Single edits to a nanobody against a Sediminibacterium lipocalin-like protein

Target, a lipocalin-like protein from Sediminibacterium, or possibly one domain of it: MRKEIYIICSLLISLTYSLESKSQQIQSERKLITGTWVSTEGDWTFTFENDSICKEFLVKKLQGKYLYKITSANSYCGKLSQVDVNDKTISYLQLNNVETKEITCYENNGVSKTTLSITEYMMPEAALFKRKLISKKGK

Starting nanobody, numbered sequentially along the chain: QVQLQESGGGLVQAGGSLRLSCAASGSGFSEYRMGWYRQAPGKQRELVAVIYRSYTNYADSVKGRFTISRDNAKNTVYLQMDSLRPEDTAVYYCNAKRPRYPGVNYWGQGTQVTVSS

The predicted pose of the binder on its target:
């Protein structure tokens, strides 16, 4: 097998593996972000539902409705932040306001079963949230 | 709850300078993240500069040319725009955002900046 073919195949295999691994991370984060999140420092709430809809509430009053995605560094939010598009450790929460069409980008600092940490583009501090537990009695 | 009024826009030649002002009414001005956005025809509104307390940040396209500042005693935020280019032509909007409530935004009416070549 020619050396050039070997190098090209190796690069394609590495690229394919990287894309699959990032896709699995994004799918996991999408599953984890689903639900209701209450700010640790205020009275505002995000809900993520139907794998695409985000609603924002302040003191239980609807403030905005968005289409959301969790995206990679090779995305609008990643390019806006001038991050290396091959960085596999970074994902973004993108909110597209359904009324105004305004796009808001957050770096996803981490999402778990209980916590969500996001940092808005060009802001110094993370916004921290805890998952609102759904009581079986309240169902 | 917050009302914003921009001023200082106008026509200027490339290489020139303008200073935009945004007067805010309402309580709690010092705790708001203040920002300048711009929107050119046919483009999405983009964030240009932010100031939150002593923290400032800028879009890469304006770094070194634009300076955001605030005067909490006057409830006013400024955008000093130097070395203006034709691509800086846009409507510039003042924005006030509560830092822990990212969907709670207040917007001004906008002020036109036109940079001629």
């Amino acid at each position: 097998m020619r050396k050039e073919i070997y190098i090209i195949c190796s690069l394609l295999i590495s690229l394919t593996y990287s894309l699959e691994s990032k896709s699995q991370q994004i799918q996991s984060e999408r599953k984890l972000i689903t639900g209701t999140w209450v700010s640790t420092e205020g009275d505002w709430t995000f809900t993520f539902e139907n794998d695409s809809i985000c609603k924002e509430f302040l003191v239980k009053k609807l403030q905005g409705k968005y289409l959301y995605k969790i995206t990679s560094a090779n995305s609008y939010c990643g390019k806006l932040s001038q991050v290396d598009v091959n960085d596999k450790t970074i994902s973004y929460l993108q909110l597209n306001n359904v009324e105004t069409k305004e796009i808001t980008c957050y770096e996803n600092n981490g999402v778990s079963k209980t916590t969500l940490s996001i940092t808005e583009y060009m802001m110094p501090e993370a916004a921290l949230f805890k998952r609102k537990l759904i009581s079986k009695k309240g169902k | 709850q917050v009302q914003l009024q921009e001023s200082g826009g106008g026509l200027v030649q490339a290489g020139g300078s303008l200073r935009l002002s945004c007067a805010a009414s309402g309580s709690g001005f010092s705790e708001y993240r203040m920002g300048w956005y711009r929107q050119a025809p046919g483009k999405q509104r983009e964030l240009v500069a932010v100031i939150y307390r002593s923290y400032t940040n800028y879009a890469d396209s304006v770094k070194g040319r634009f300076t955001i500042s605030r005067d909490n005693a006057k409830n006013t935020v400024y955008l000093q725009m130097d070395s203006l280019r034709p691509e800086d032509t846009a409507v510039y909007y003042c924005n006030a955002k509560r830092p822990r409530y990212p969907g709670v935004n207040y917007w001004g009416q906008g002020t036109q900046v036109t940079v001629s070549s």

The structures and binding effects described here, however plausible, were computed and not measured.

The first mutant carried P102->S in the binder's CDR3. The contacts of P102 were unknown, because the starting design could not be placed reliably on the target. Against the target, the P102->S form was predicted to perform worse than the starting design. Its placement was also uncertain, so no contact could explain the decline, and the edit was dropped.

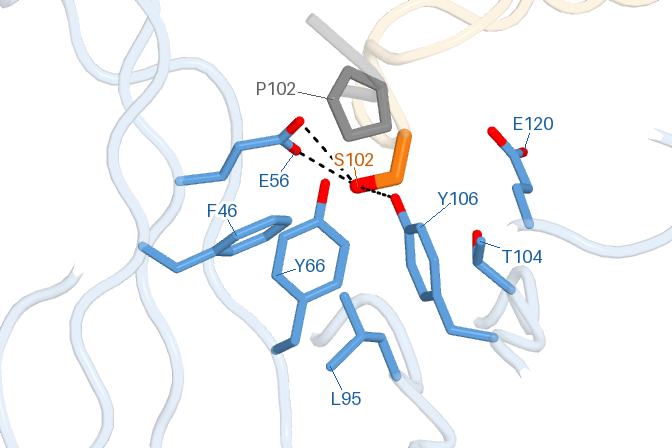
Binder edit P102->S, with the old side chain in gray, the new one in orange and target residues, including F46, E56 and Y106, in blue. Each close-up shows one of several predicted models, with close polar atoms joined by dashes; some don't hold up in repeat predictions, and the text doesn't count them.

The next mutant put a branched hydrophobic residue at the same unplaced position, P102->V. The predicted outcome was essentially no change in affinity. No dependable binding geometry emerged with valine, and the starting design was retained.

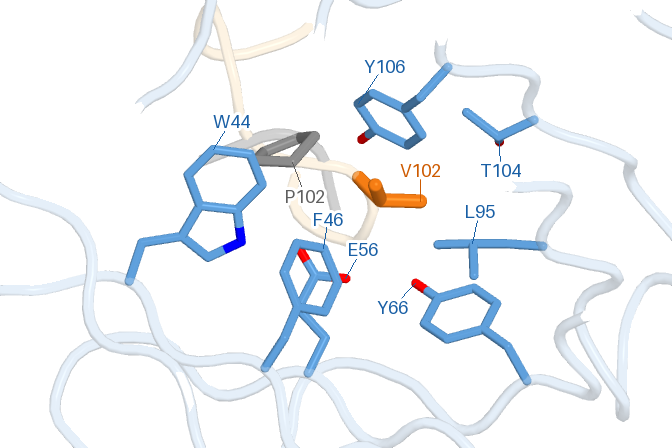
Binder edit P102->V, with target residues including W44, F46 and Y66.

The edit V104->H replaced a nearby CDR3 valine, whose contacts were likewise undefined, with a larger and more polar residue. This change was predicted to decrease the binder's affinity for the target. The complex remained too uncertain to suggest a cause, and V104 was kept.

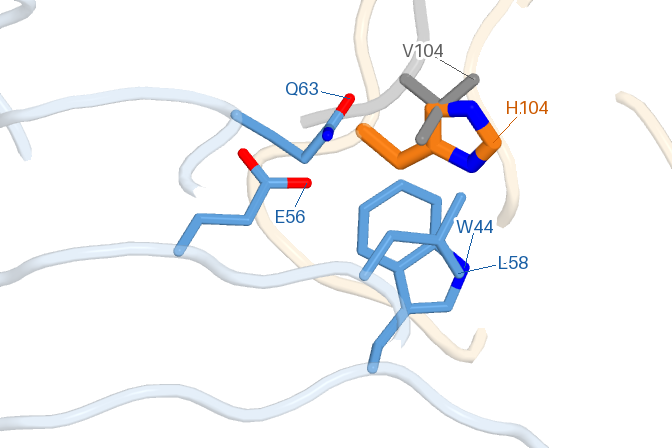
Binder edit V104->H, with target residues W44, E56, L58 and Q63.

The edit P102->T gave the CDR3 proline's position, still without assigned partners, a side chain shaped like valine but bearing a hydroxyl. In the computation, this form performed on a par with the starting design. It too lacked a reliable orientation on the target and was not carried forward.

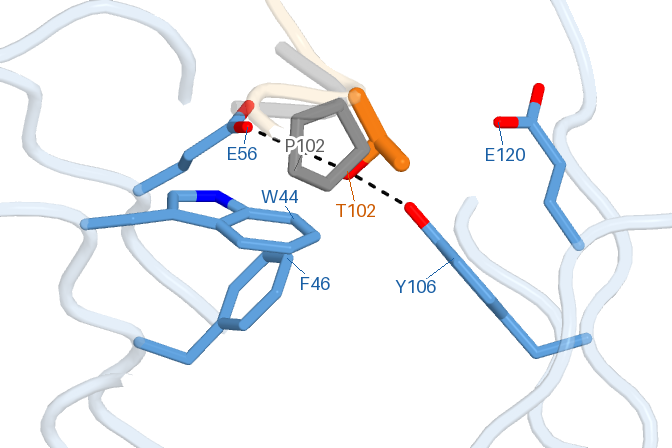
Binder edit P102->T, with target residues including W44, E56 and E120.

In CDR1, R33->T exchanged a long, positively charged side chain with no established contacts for a short, neutral one. The predicted outcome was a large gain of affinity. The binder now took up a defined position, with T33 resting against target P124. Threonine probably fitted beside this nonpolar ring where arginine had been too bulky or too costly to bury. This mutant became the best design so far, and subsequent mutants inherited T33.

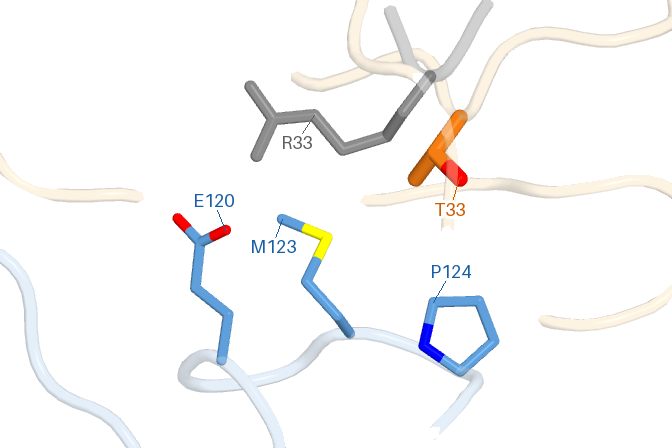
Binder edit R33->T, with target residues E120, M123 and P124.

The edit N57->D altered a CDR2 asparagine that lay against target M122. The change was predicted to decrease affinity sharply relative to the best design so far. The binder could no longer be placed with confidence, and N57 was retained. Since the two residues are nearly the same size, the likely cause was the negative charge, which is poorly suited to a methionine neighbor on a surface with several glutamates.

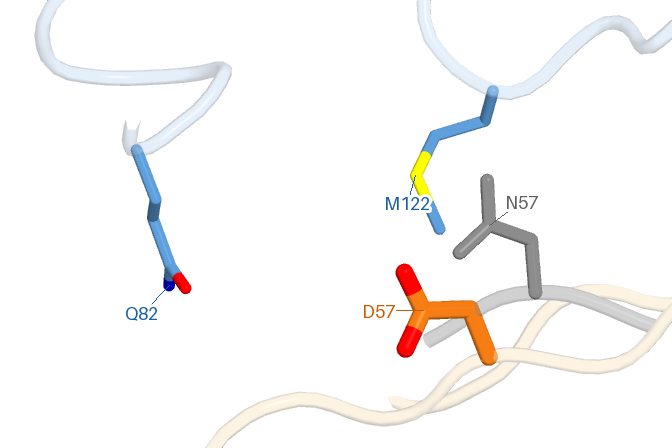
Binder edit N57->D, with target residues Q82 and M122.

The edit V50->Y enlarged another CDR2 residue in contact with target M122. Against the target, this form was predicted to perform far worse than the best design so far. It yielded no trustworthy arrangement of the complex and was discarded. The aromatic ring may have been too large for the space that valine occupied beside the methionine.

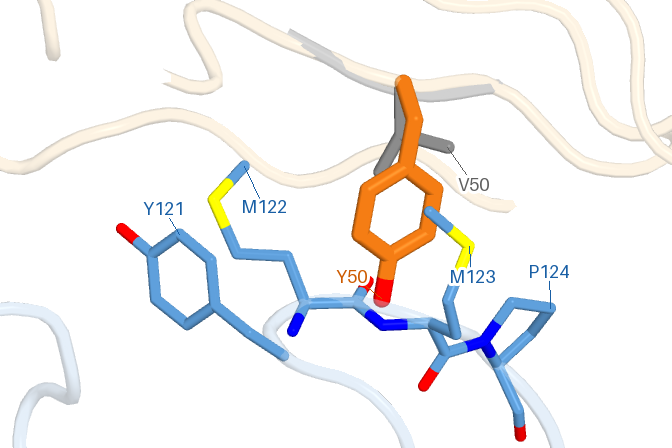
Binder edit V50->Y, overlaid on the earlier design's pose, with target residues Y121, M122, M123 and P124.

In the best design so far, binder P102 lay against target W44, a strand residue, and P102->Y replaced it with an aromatic side chain. The predicted outcome was a large loss of affinity. Despite its size, Y102 only grazed target W44 and L58. Proline, which was kept, probably offered a compact surface for the tryptophan while restricting the shape of CDR3.

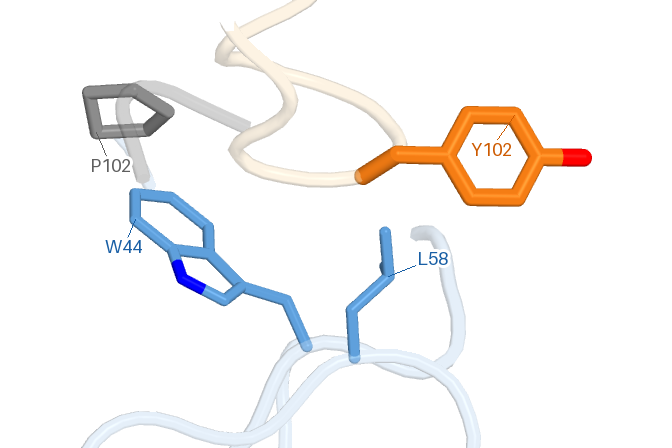
Binder edit P102->Y, with the previous binder overlaid on the new pose and target residues W44 and L58.

The edit Y55->R replaced a CDR2 tyrosine that formed a hydrogen bond to the backbone of target M122 and packed against M123 and P124. The change was predicted to lower the binder's affinity greatly. With arginine, the binding geometry became uncertain, and the edit was rejected. A flexible, charged chain presumably could not reproduce the combination of a flat ring and a precisely placed hydroxyl.

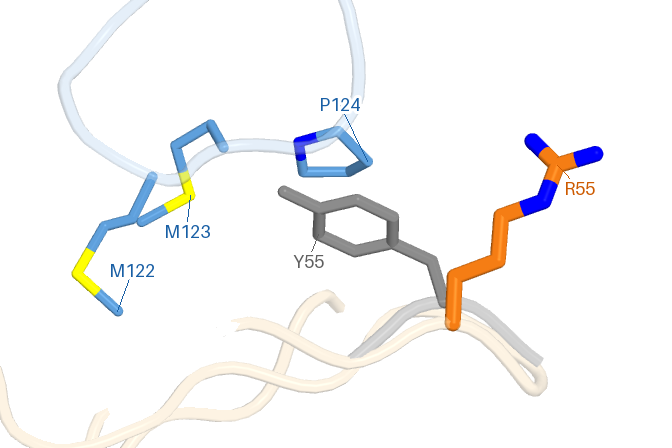
Binder edit Y55->R, overlaid on the earlier design's pose, with target residues M122, M123 and P124.

The edit Y55->W put a larger aromatic residue in place of the same tyrosine, beside target M122 to P124. This form was predicted to perform far worse than the best design so far. W55 still packed against target M123 and P124, but the hydrogen bond to the M122 backbone was gone. This suggested that aromatic packing alone was insufficient, although the added bulk may also have mattered. Y55 was retained.

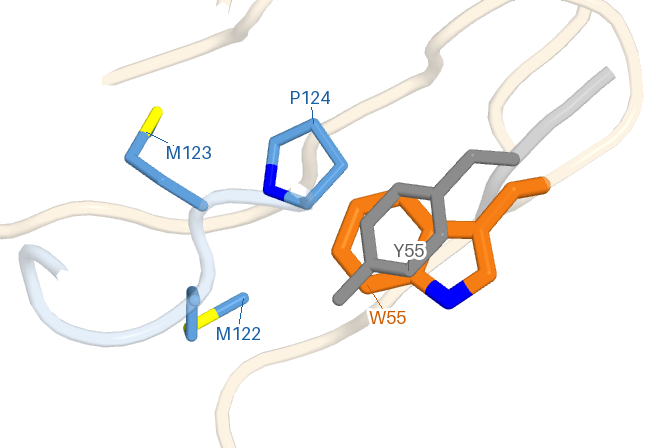
Binder edit Y55->W, with target residues M122, M123 and P124.

In CDR3, Y101->N substituted a small amide for a tyrosine that leaned on target W44. The predicted outcome was a gain of affinity. N101 preserved the contact with target W44, added one with E41 and formed a hydrogen bond to the backbone of G42. The shorter polar side chain apparently suited the main chain of this target loop better than the ring had. The mutant, carrying both T33 and N101, became the best design so far.

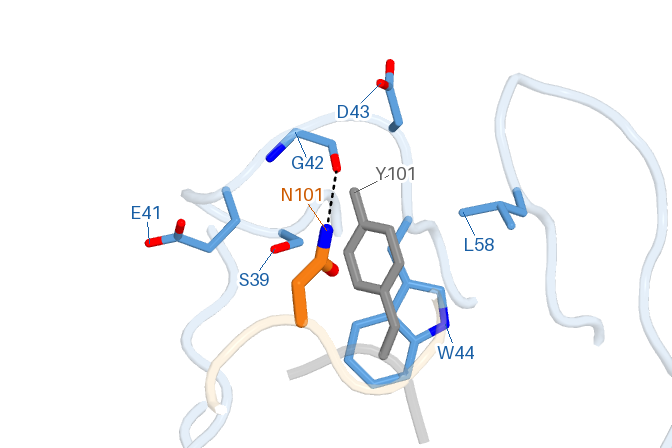
Binder edit Y101->N, with target residues including E41, G42 and W44.

The adjacent CDR3 edit R100->L replaced an arginine that packed against target E41 and E125 and formed salt bridges with both. Within the binder, this change was predicted to decrease affinity substantially. L100 still touched target E41, but the salt bridges disappeared, and binder N101 lost its own contact with E41. Arginine, which was kept, probably both complemented the acidic residues and held its neighbor in position.

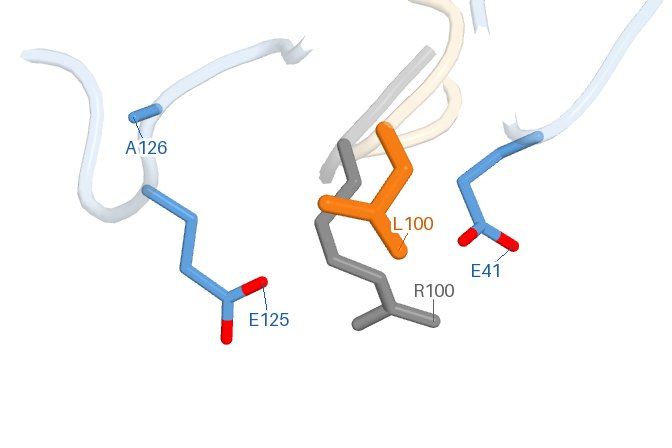
Binder edit R100->L, with target residues E41, E125 and A126.

The edit P102->S was then made in the design containing T33 and N101, where the proline rested on target W44. This form was predicted to perform far worse than the best design so far. S102 made only marginal contact with the tryptophan, and binder T33 no longer packed against target P124. A small polar residue may have loosened CDR3 enough to shift the binder at CDR1 as well. The edit was not adopted.

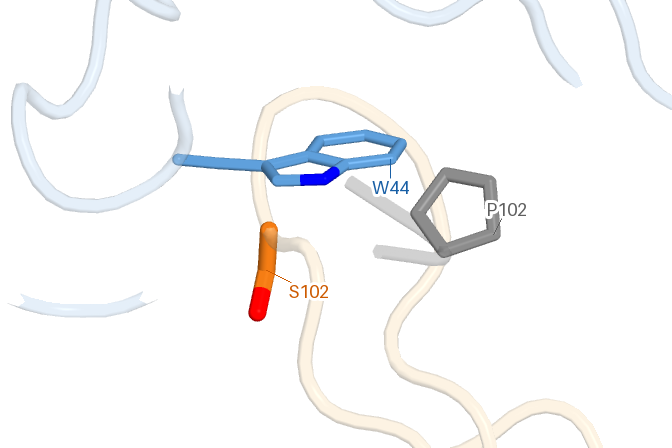
Binder edit P102->S, with the previous binder overlaid on the new pose and target residue W44.

The edit Y55->V placed a short hydrophobic residue at the CDR2 position that bonded to the target M122 backbone and covered M123 and P124. The predicted outcome was a large loss of affinity. V55 had no persistent contact with the target, and a new contact between binder D60 and target Q82 evidently did not compensate. Valine seemed too short to reach the loop and had no side-chain donor for the hydrogen bond, so tyrosine stayed.

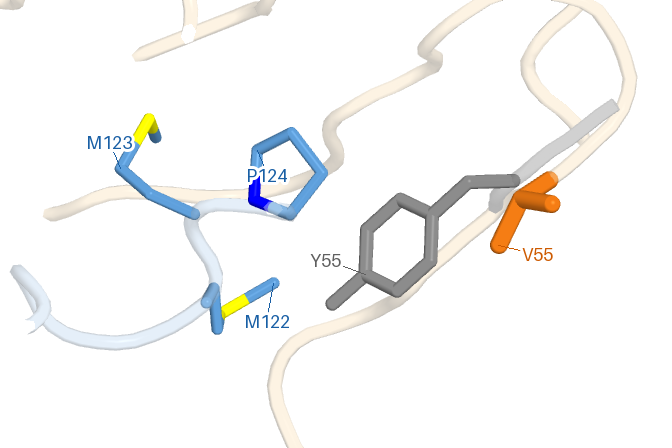
Binder edit Y55->V, with target residues M122, M123 and P124.

The edit P102->A reduced the CDR3 ring that met target W44 to a methyl group. The change was predicted to weaken binding greatly. A102 merely brushed target W44 and E120, and the contact between binder T33 and target P124 was again lost. Because alanine is nonpolar, the similar result with serine probably reflected removal of the proline ring more than addition of a hydroxyl. P102 was retained.

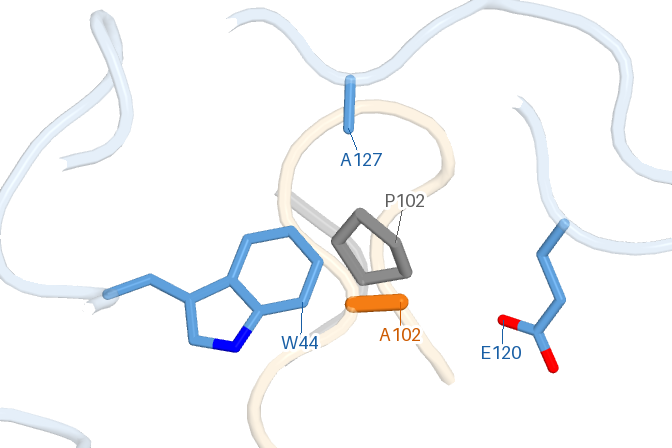
Binder edit P102->A, with target residues W44, E120 and A127.

The edit V50->D introduced a carboxylate in place of the CDR2 valine, which in the best design so far touched both target M122 and M123. Against the target, this form was expected to perform far worse. No reliable placement was obtained, and the edit was dropped. Burying a charge against two methionines would probably carry a heavy cost in lost hydration.

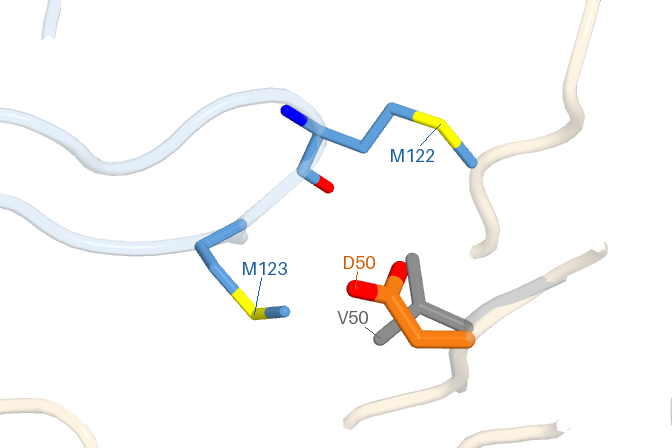
Binder edit V50->D, overlaid on the earlier design's pose, with target residues M122 and M123.

The edit P99->G changed a CDR3 proline that made only glancing contact with target E125. The predicted outcome was a large loss of affinity. G99 had no consistent target partner, and binder N101 ceased to pack against target E41. The direct contact seemed too slight to explain the effect. More likely, proline braced the loop carrying binder R100, N101 and P102, and glycine made it too flexible. P99 was kept.

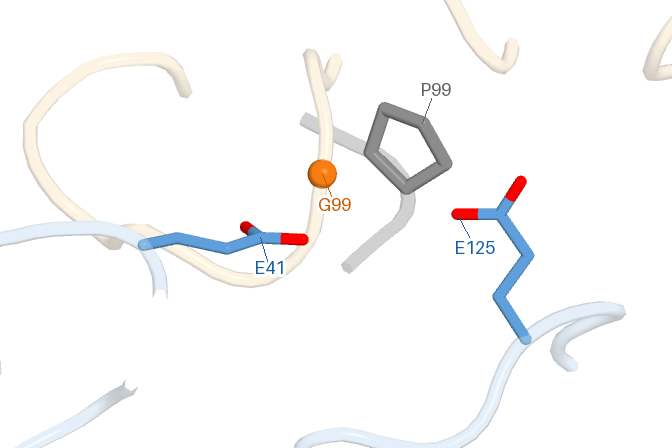
Binder edit P99->G, with target residues E41 and E125.

The edit V50->G removed the CDR2 side chain that sat against target M122 and M123. Within the binder, this change was predicted to decrease affinity severely. The position on the target became uncertain, possibly because glycine left a gap beside the methionines, and the edit was discarded. Together with the tyrosine and aspartate mutants, this pointed to a need for a nonpolar side chain of modest size.

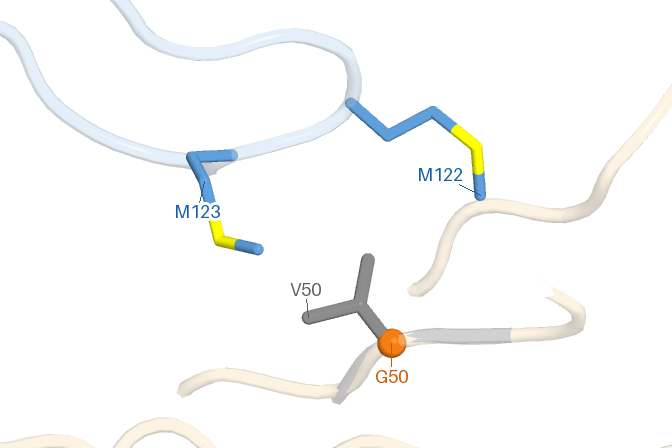
Binder edit V50->G, overlaid on the earlier design's pose, with target residues M122 and M123.

The best design overall combined R33->T and Y101->N: QVQLQESGGGLVQAGGSLRLSCAASGSGFSEYTMGWYRQAPGKQRELVAVIYRSYTNYADSVKGRFTISRDNAKNTVYLQMDSLRPEDTAVYYCNAKRPRNPGVNYWGQGTQVTVSS

It was predicted to bind far better than the starting design, although confidence in its modelled interface was only moderate. Several positions that were never edited also contributed contacts. In the binder's CDRs, Y52 lay against target P124, while K97 formed a salt bridge with target E120 and touched M123. In the framework, binder L47 met target M122, binder R45 formed a salt bridge with target E102, and binder Q44 packed against that glutamate and hydrogen bonded to the backbone of target K101.

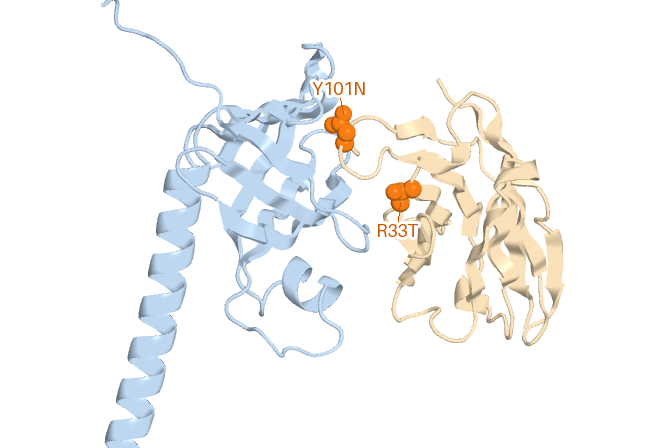
The whole final complex, with the target in pale blue, the binder in pale orange and the side chains changed by R33->T and Y101->N as orange spheres.

Overall, the predictions favored a binder that fitted closely around the target's nonpolar M122 to P124 loop. That meant a short threonine at binder position 33, a compact hydrophobic valine at 50, a tyrosine supplying both packing and a backbone hydrogen bond at 55, and a neutral amide at 57. In CDR3, they favored an arginine at 100 to pair with target E41 and E125, an asparagine at 101 to reach the target G42 backbone, and prolines at 99 and 102, the first probably shaping the loop and the second meeting target W44. They disfavored arginine at 33, negative charge at 50 or 57, a much larger or absent side chain at 50, loss of the hydrogen bond at 55 or the positive charge at 100, and, once the binder had a defined position, replacement of either CDR3 proline.